Q: What is the target, and where is its site?

A: It is a toxin from an Oceanospirillales bacterium. The site comprises a strand, an adjoining loop and neighbouring helical surfaces.

Q: Here is the target sequence: MPSFKPIRIADPATRDLQAIAEYTASEWGVKQKESYLNLIKQSFKSLSRSGNIGKKRDEIASELYSYSVKKHVVFFRETKKEFLIIRVLHTRMDMEKQF

The starting binder is this nanobody: QVQLVESGGGLVQAGGSLRLSCAVSGRPLESFSMGWFRQAPGKEREFVAGISSDGSRTYVADSAKGRFTISRDNAKNSVYLQMDSLKPEDTALYYCAASEIVISSKKLRDFPMDYWGQGTQVTVSS

Modelled complex:
């Protein structure tokens, strides 16, 4: 039986993703929203499967990792039970102020 | 390789009932949160119902609330949509979909699902 550690999206990341979806649809339409969200989804899957390909961000918080996807940075942690998406922030944000 | 195959569609009179099935192969059903979506001609695909990977939570769209019930049977590796009190506006192509990402909020229903079935047609005559 193949085993995947579940990918969970923390509440703040849920709000980040909803904002990205609304903005992208408003600016470029539904097809672009779907394409961009799929790109972000594929990054979550790659991170969970490839193990530790993100950048360690101890200057922000312990055990925090990041990975860039186009104009956004995915922040995540991995525990024994889950792969947790913590935030999805625009590259132009001051990352330390967002935590 | 994960595959989803819907069945159980057909023609039914308004007020009637229909049960859709979605057989999942390639991985255990417990690996996925599952959802049913539908698309009527000329309309965008819309969420109908979803069920969490452990079955503890179900979600039903307002248009189907009280009439449709989603369930899962892990032993048969299948998900079902029981549709009661059918209306002509329920006529659509119904899709089963699976996500490796735990879906714990309706707010993420815009987030793309990982796998899709081919769809099964439901036609409700007046």
């Amino acid at each position: 039986m193949p085993s995947f550690k579940p990918i969970r999206i923390a509440d703040p990341a849920t709000r980040d993703l909803q904002a990205i979806a609304e903005y992208t649809a408003s600016e470029w339409g539904v097809k672009q929203k779907e394409s961009y969200l799929n790109l972000i989804k594929q990054s979550f899957k790659s991170l969970s499967r490839s193990g530790n390909i993100g950048k360690k961000r101890d200057e922000i918080a312990s055990e925090l990792y990041s990975y860039s996807v186009k104009k956004h940075v995915v922040f995540f942690r991995e525990t024994k039970k889950e792969f947790l998406i913590i935030r999805v922030l625009h590259t132009r944000m001051d990352m330390e102020k967002q935590f | 390789q994960v595959q989803l195959v819907e069945s159980g569609g057909g023609l039914v009179q308004a007020g009637g009932s229909l049960r859709l099935s979605c057989a999942v192969s390639g991985r255990p059903l417990e690996s996925f949160s599952m959802g049913w979506f539908r698309q009527a001609p000329g309309k965008e695909r819309e969420f109908v119902a979803g069920i969490s990977s452990d079955g503890s939570r179900t979600y039903v769209a307002d248009s189907a609330k009280g009439r449709f019930t989603i369930s899962r049977d892990n032993a048969k590796n299948s998900v079902y949509l029981q549709m009661d009190s059918l209306k002509p506006e329920d006529t659509a192509l119904y899709y089963c979909a699976a996500s490796e990402i735990v879906i714990s909020s309706k707010k993420l229903r815009d987030f793309p699902m990982d796998y899709w079935g081919q769809g099964t047609q439901v036609t409700v005559s007046s």

What do we know about the pair?

A: The starting nanobody cannot be placed reliably on the target, so its contacts are unknown. All structures and outcomes here come from computation, not experiment. Numbering runs sequentially along each chain. Each design adds binder substitutions to the best so far, the working design, and is compared with it.

Q: How does D110S/F111L, in CDR3, alter the way the binder recognises the target?

A: Predicted recognition worsens, so the working design stays. A charge and an aromatic ring go together, and their effects cannot be separated.

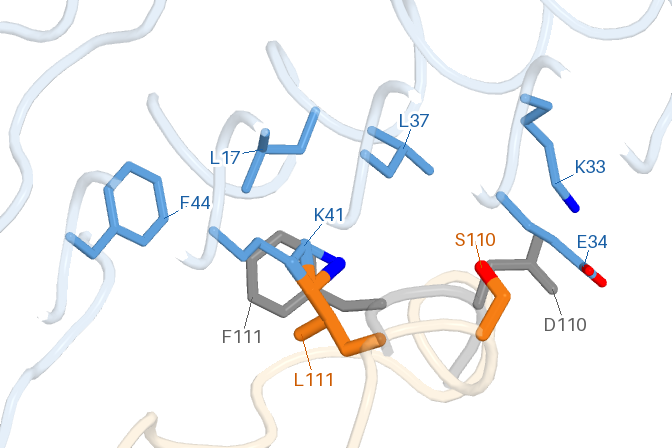
D110S/F111L is shown with old side chains in gray, new ones in orange, and target residues including L17, L37 and K41 in blue. Each close-up shows one of several predicted models, with close polar atoms joined by dashes; the discussion ignores those that don't recur across predictions.

Q: Suppose I say R27M/F111M, in CDR1 and CDR3, would impair recognition. True?

A: True, modelled recognition is impaired. The binder still has no dependable placement, so contacts offer no explanation.

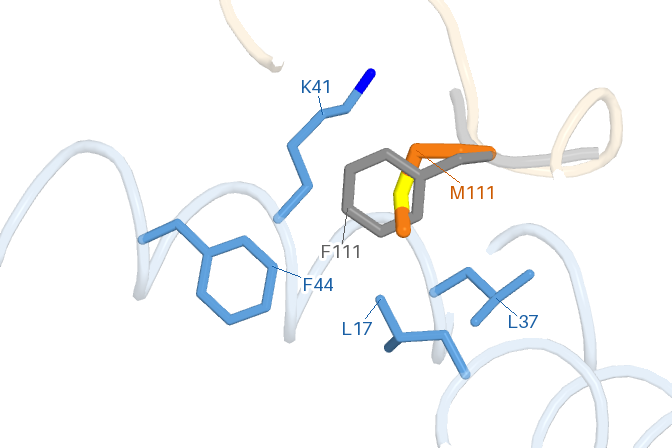
F111M is shown with target L17, L37, K41 and F44.

Q: Will the target be bound less tightly after R27Q/L108T, which puts neutral polar residues in CDR1 and CDR3?

A: Yes, less tightly, the prediction says. Where either side chain sits remains uncertain.

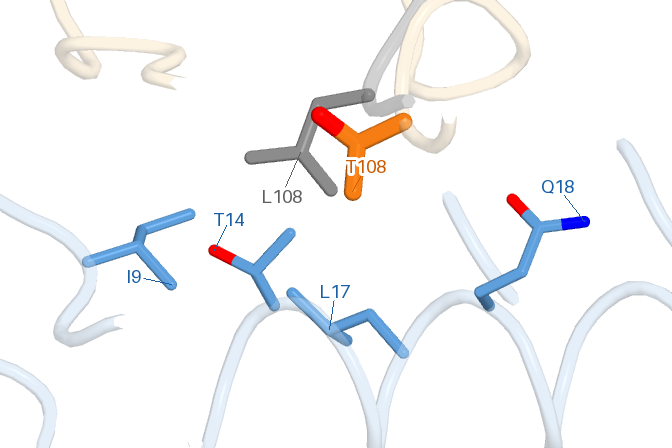
L108T is shown with target I9, T14, L17 and Q18.

Q: How would binding shift if the binder took on F111A alone?

A: It is predicted to weaken. Alanine removes the ring, which suggests that its bulk matters, though no contacts can be assigned.

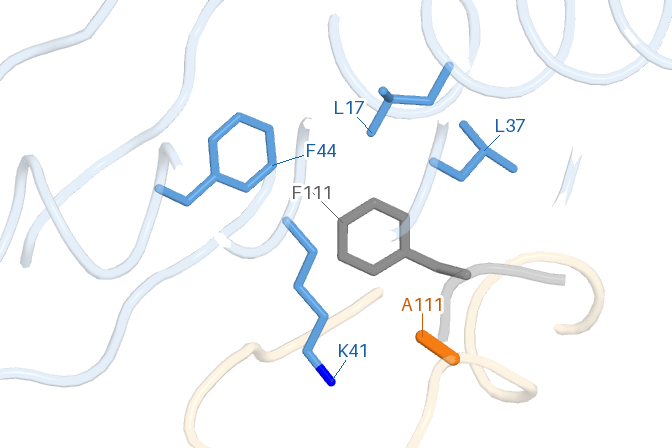
F111A is shown with target L17, L37, K41 and F44.

Q: Tell me whether F111I affects binding.

A: It seems to: computed binding weakens. The geometry is unresolved, but isoleucine is also hydrophobic, so phenylalanine's size or flat shape may be what counts.

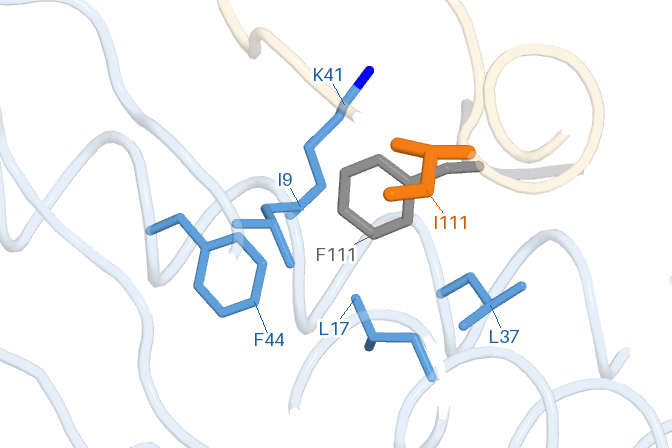
F111I is shown with target I9, L17, L37, K41 and F44.

Q: True or false: with E30M/L108S, in CDR1 and CDR3, the binder no longer binds as well as the working design.

A: True, it is expected to bind less well. Neither substitution can be singled out as the cause.

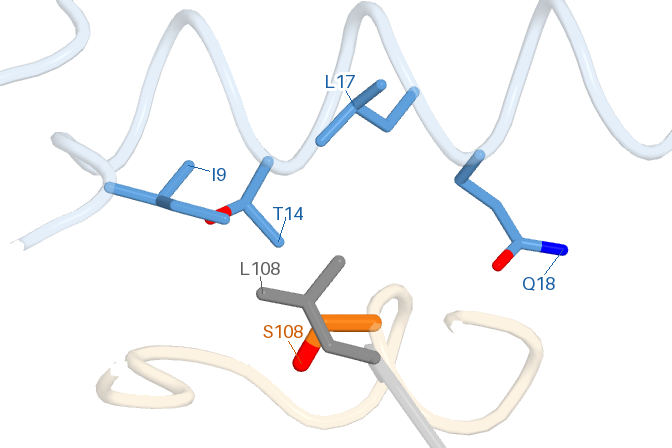
L108S is shown with target I9, T14, L17 and Q18.

Q: How does E100I/L108I, both in CDR3, alter recognition?

A: Recognition worsens in the model. Losing a charge is chemically more drastic than swapping leucine for its isomer, but either could be responsible.

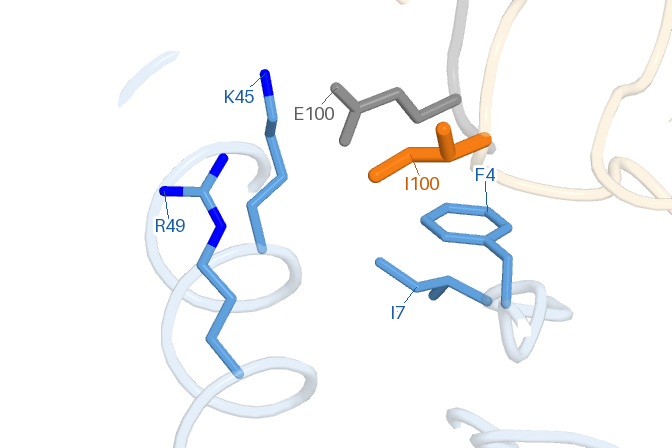
E100I is shown with target F4, I7, K45 and R49.

Q: K107N, in CDR3, would impair recognition. Is that true?

A: Not true; predicted recognition stays about steady. N107 rests against target T14 and hydrogen bonds to Q18, but these contacts bring no clear gain, and the substitution is not kept.

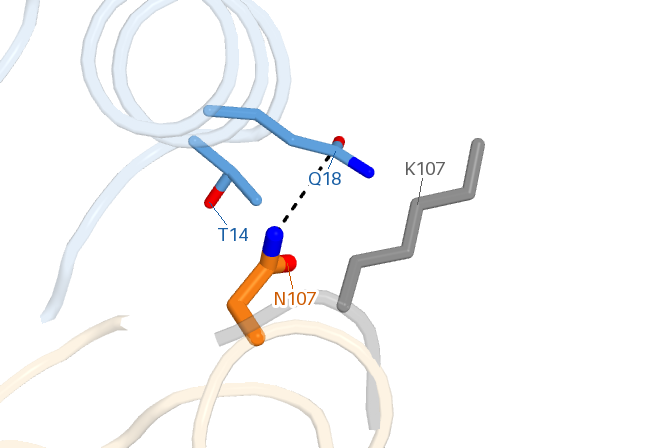
K107N is shown with target T14 and Q18.

Q: Will the target be held less tightly after L108G?

A: No, about equally tightly in the prediction, with the placement still unsettled. The leucine side chain apparently adds little at this stage, though it stays in the working design.

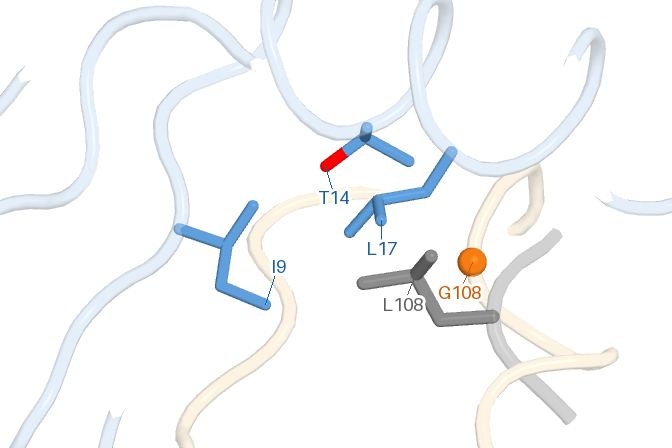
L108G is shown with target I9, T14 and L17.

Q: How would binding shift with L108Y?

A: It is not expected to shift appreciably. With both glycine and tyrosine tolerated, size seems unimportant here. The starting nanobody remains the working design.

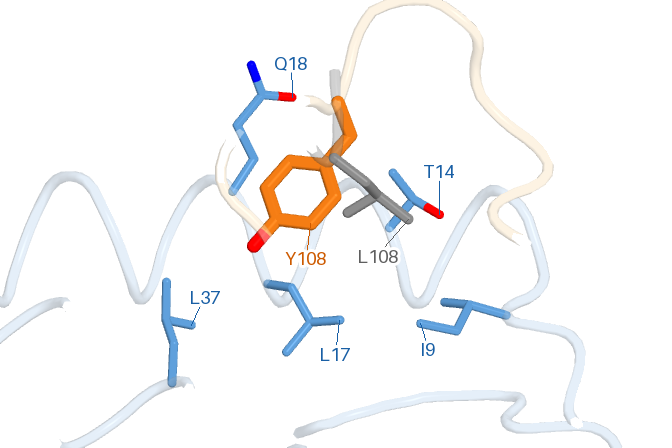
L108Y is shown with target I9, T14, L17, Q18 and L37.

Q: Tell me whether V102W, at a CDR3 position with no known contacts, affects binding.

A: It seems to: predicted binding improves, and this becomes the working design. The binder now has a credible placement, with the backbone of W102 hydrogen bonded to the backbones of target I7 and I9, much as strands pair in a sheet. Valine has the same backbone groups, so tryptophan presumably helps indirectly, by settling the loop along the target's strand.

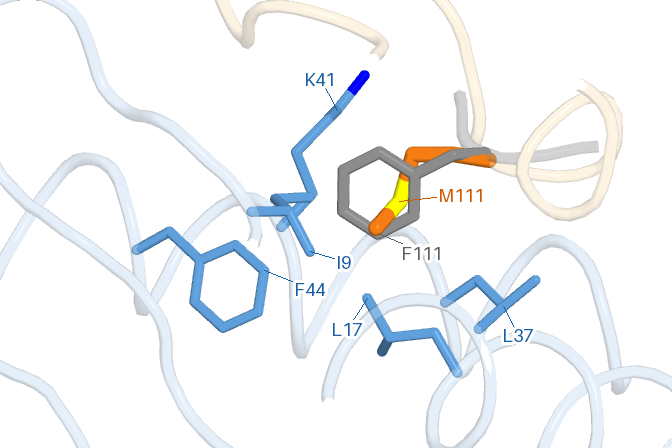
V102W is shown with target P6, I7 and R8.

Q: Going back one step, the design just before V102W is P28D/F111M, in CDR1 and CDR3 of the starting nanobody. True or false: it no longer binds as well as that nanobody.

A: True, it is predicted to bind less well and is not carried forward. No contacts are resolved, but the result fits the other F111 replacements, although P28D may also contribute.

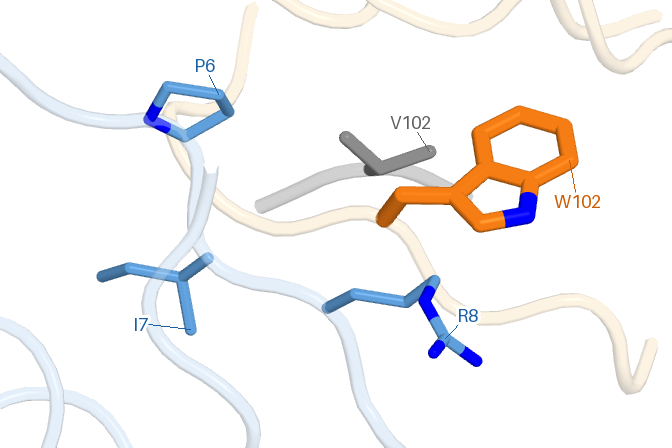
V102W is shown with target P6, I7 and R8.

Q: In the working design, binder R27 lies near the like-charged target R49, and W102 pairs with the strand. How does R27W/W102Y alter recognition?

A: Modelled recognition worsens, and the binder loses its defined placement. Removing a charge repulsion might be expected to help, so perhaps tyrosine cannot stand in for W102, or tryptophan fits poorly at 27.

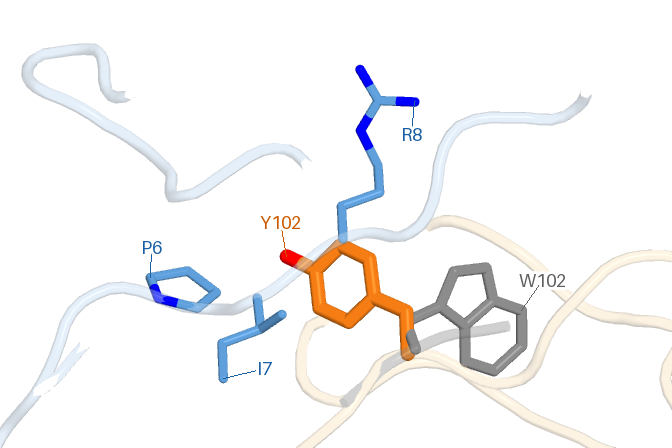
W102Y is shown with target P6, I7 and R8.

Q: Binder S31, in CDR1, has no consistent target contact, while K107 lies against target Q18. S31R/K107L would impair recognition. True?

A: Not true; predicted recognition improves greatly, and both substitutions join the working design. R31 meets target F4, and L107 nestles against target T14, L17 and Q18, a helical patch that plausibly suits an uncharged, hydrophobic side chain.

The binder also shifts. Its E100 gains a salt bridge to target K45, and W102 reaches target F4 and P6. Binder R57 leaves the like-charged target R8, while I103 loses target T14 and S105 loses its hydrogen bond to target Q18. The gain cannot be assigned to either substitution alone.

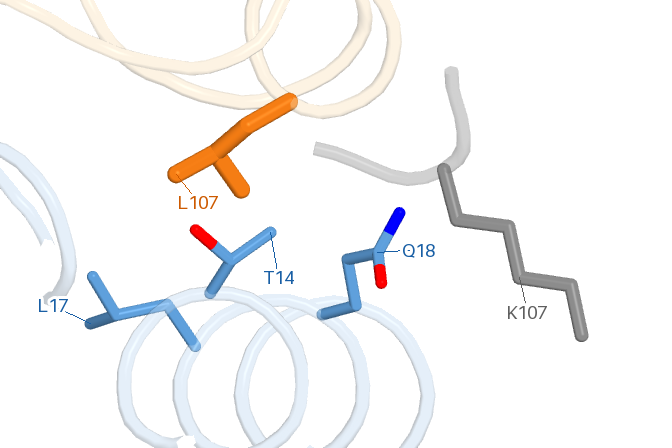
K107L is shown with target T14, L17 and Q18, with the old binder laid onto the new pose.

Q: Binder I101 touches target I7, I9, K41 and F44, and L107 covers that helical patch. Will the target be bound less tightly after I101K/L107R?

A: Yes, far less tightly by prediction, so both are discarded. No reliable placement survives. Positive charges probably suit these largely nonpolar contacts poorly, especially near target K41.

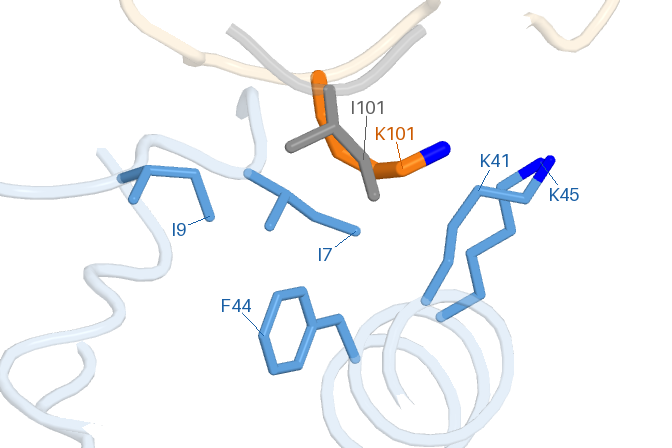
I101K is shown with target I7, I9, K41, F44 and K45, with the variant laid onto the earlier design's pose.

Q: In CDR3, S104 only grazes target T14, and P112 sits against target L37, N38 and K41. How would binding shift with S104D/P112L?

A: It is predicted to strengthen, and both are kept. D104 forms a salt bridge with target R8, and L112 contacts target I9. Charge pairing, hydrophobic contact and a backbone freed from proline could each contribute.

The binder moves again: S105 hydrogen bonds to target D11, and L107 gains target D11 and R15 while leaving L17. Binder I101 loses target I7, and D110 loses target A21.

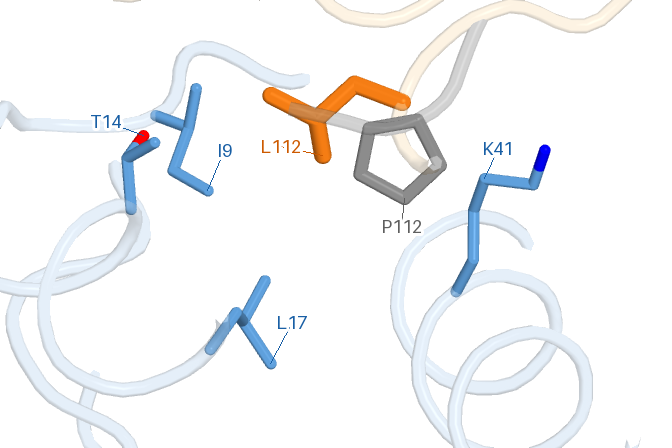
P112L is shown with target I9, T14, L17 and K41, with the old binder laid onto the new pose.

Q: Which design is best overall?

A: The one carrying S31R/V102W/S104D/K107L/P112L, which has a confidently modelled interface and is predicted to bind far better than the start. Its sequence is: QVQLVESGGGLVQAGGSLRLSCAVSGRPLERFSMGWFRQAPGKEREFVAGISSDGSRTYVADSAKGRFTISRDNAKNSVYLQMDSLKPEDTALYYCAASEIWIDSKLLRDFLMDYWGQGTQVTVSS

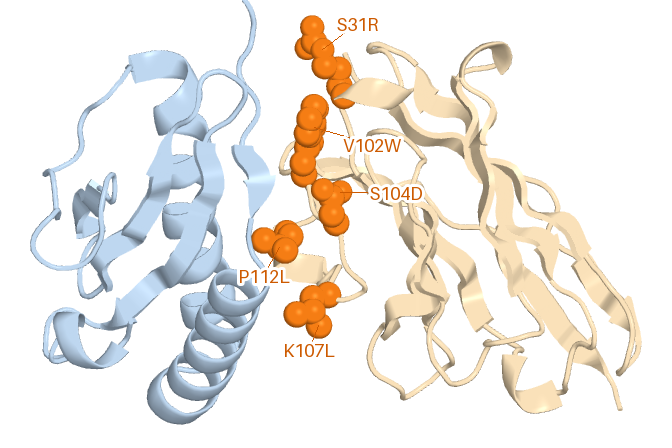
The whole final complex is shown with the target in pale blue, the binder in pale orange, and side chains that differ from the start as orange spheres.

Q: What does this target want from a binder?

A: The predictions favor a CDR3 that pairs its backbone with target I7 and I9, with tryptophan at 102 lying over target P6 and R8. They favor hydrophobic side chains around it: I101, I103 and L112 gather at target I9, L107 lies by target T14, and aromatic F111 meets target L17, Q18 and L37.

Acidic binder residues answer the target's positive charges, pairing E100 with K45, D104 with R8, and D114 with K41 and K45. Binder S105 and R109 add hydrogen bonds to target D11 and Q18, respectively.

The predictions argue against replacing F111 or putting positive charges at 101 and 107 together, and they show little to gain from glycine or tyrosine at 108.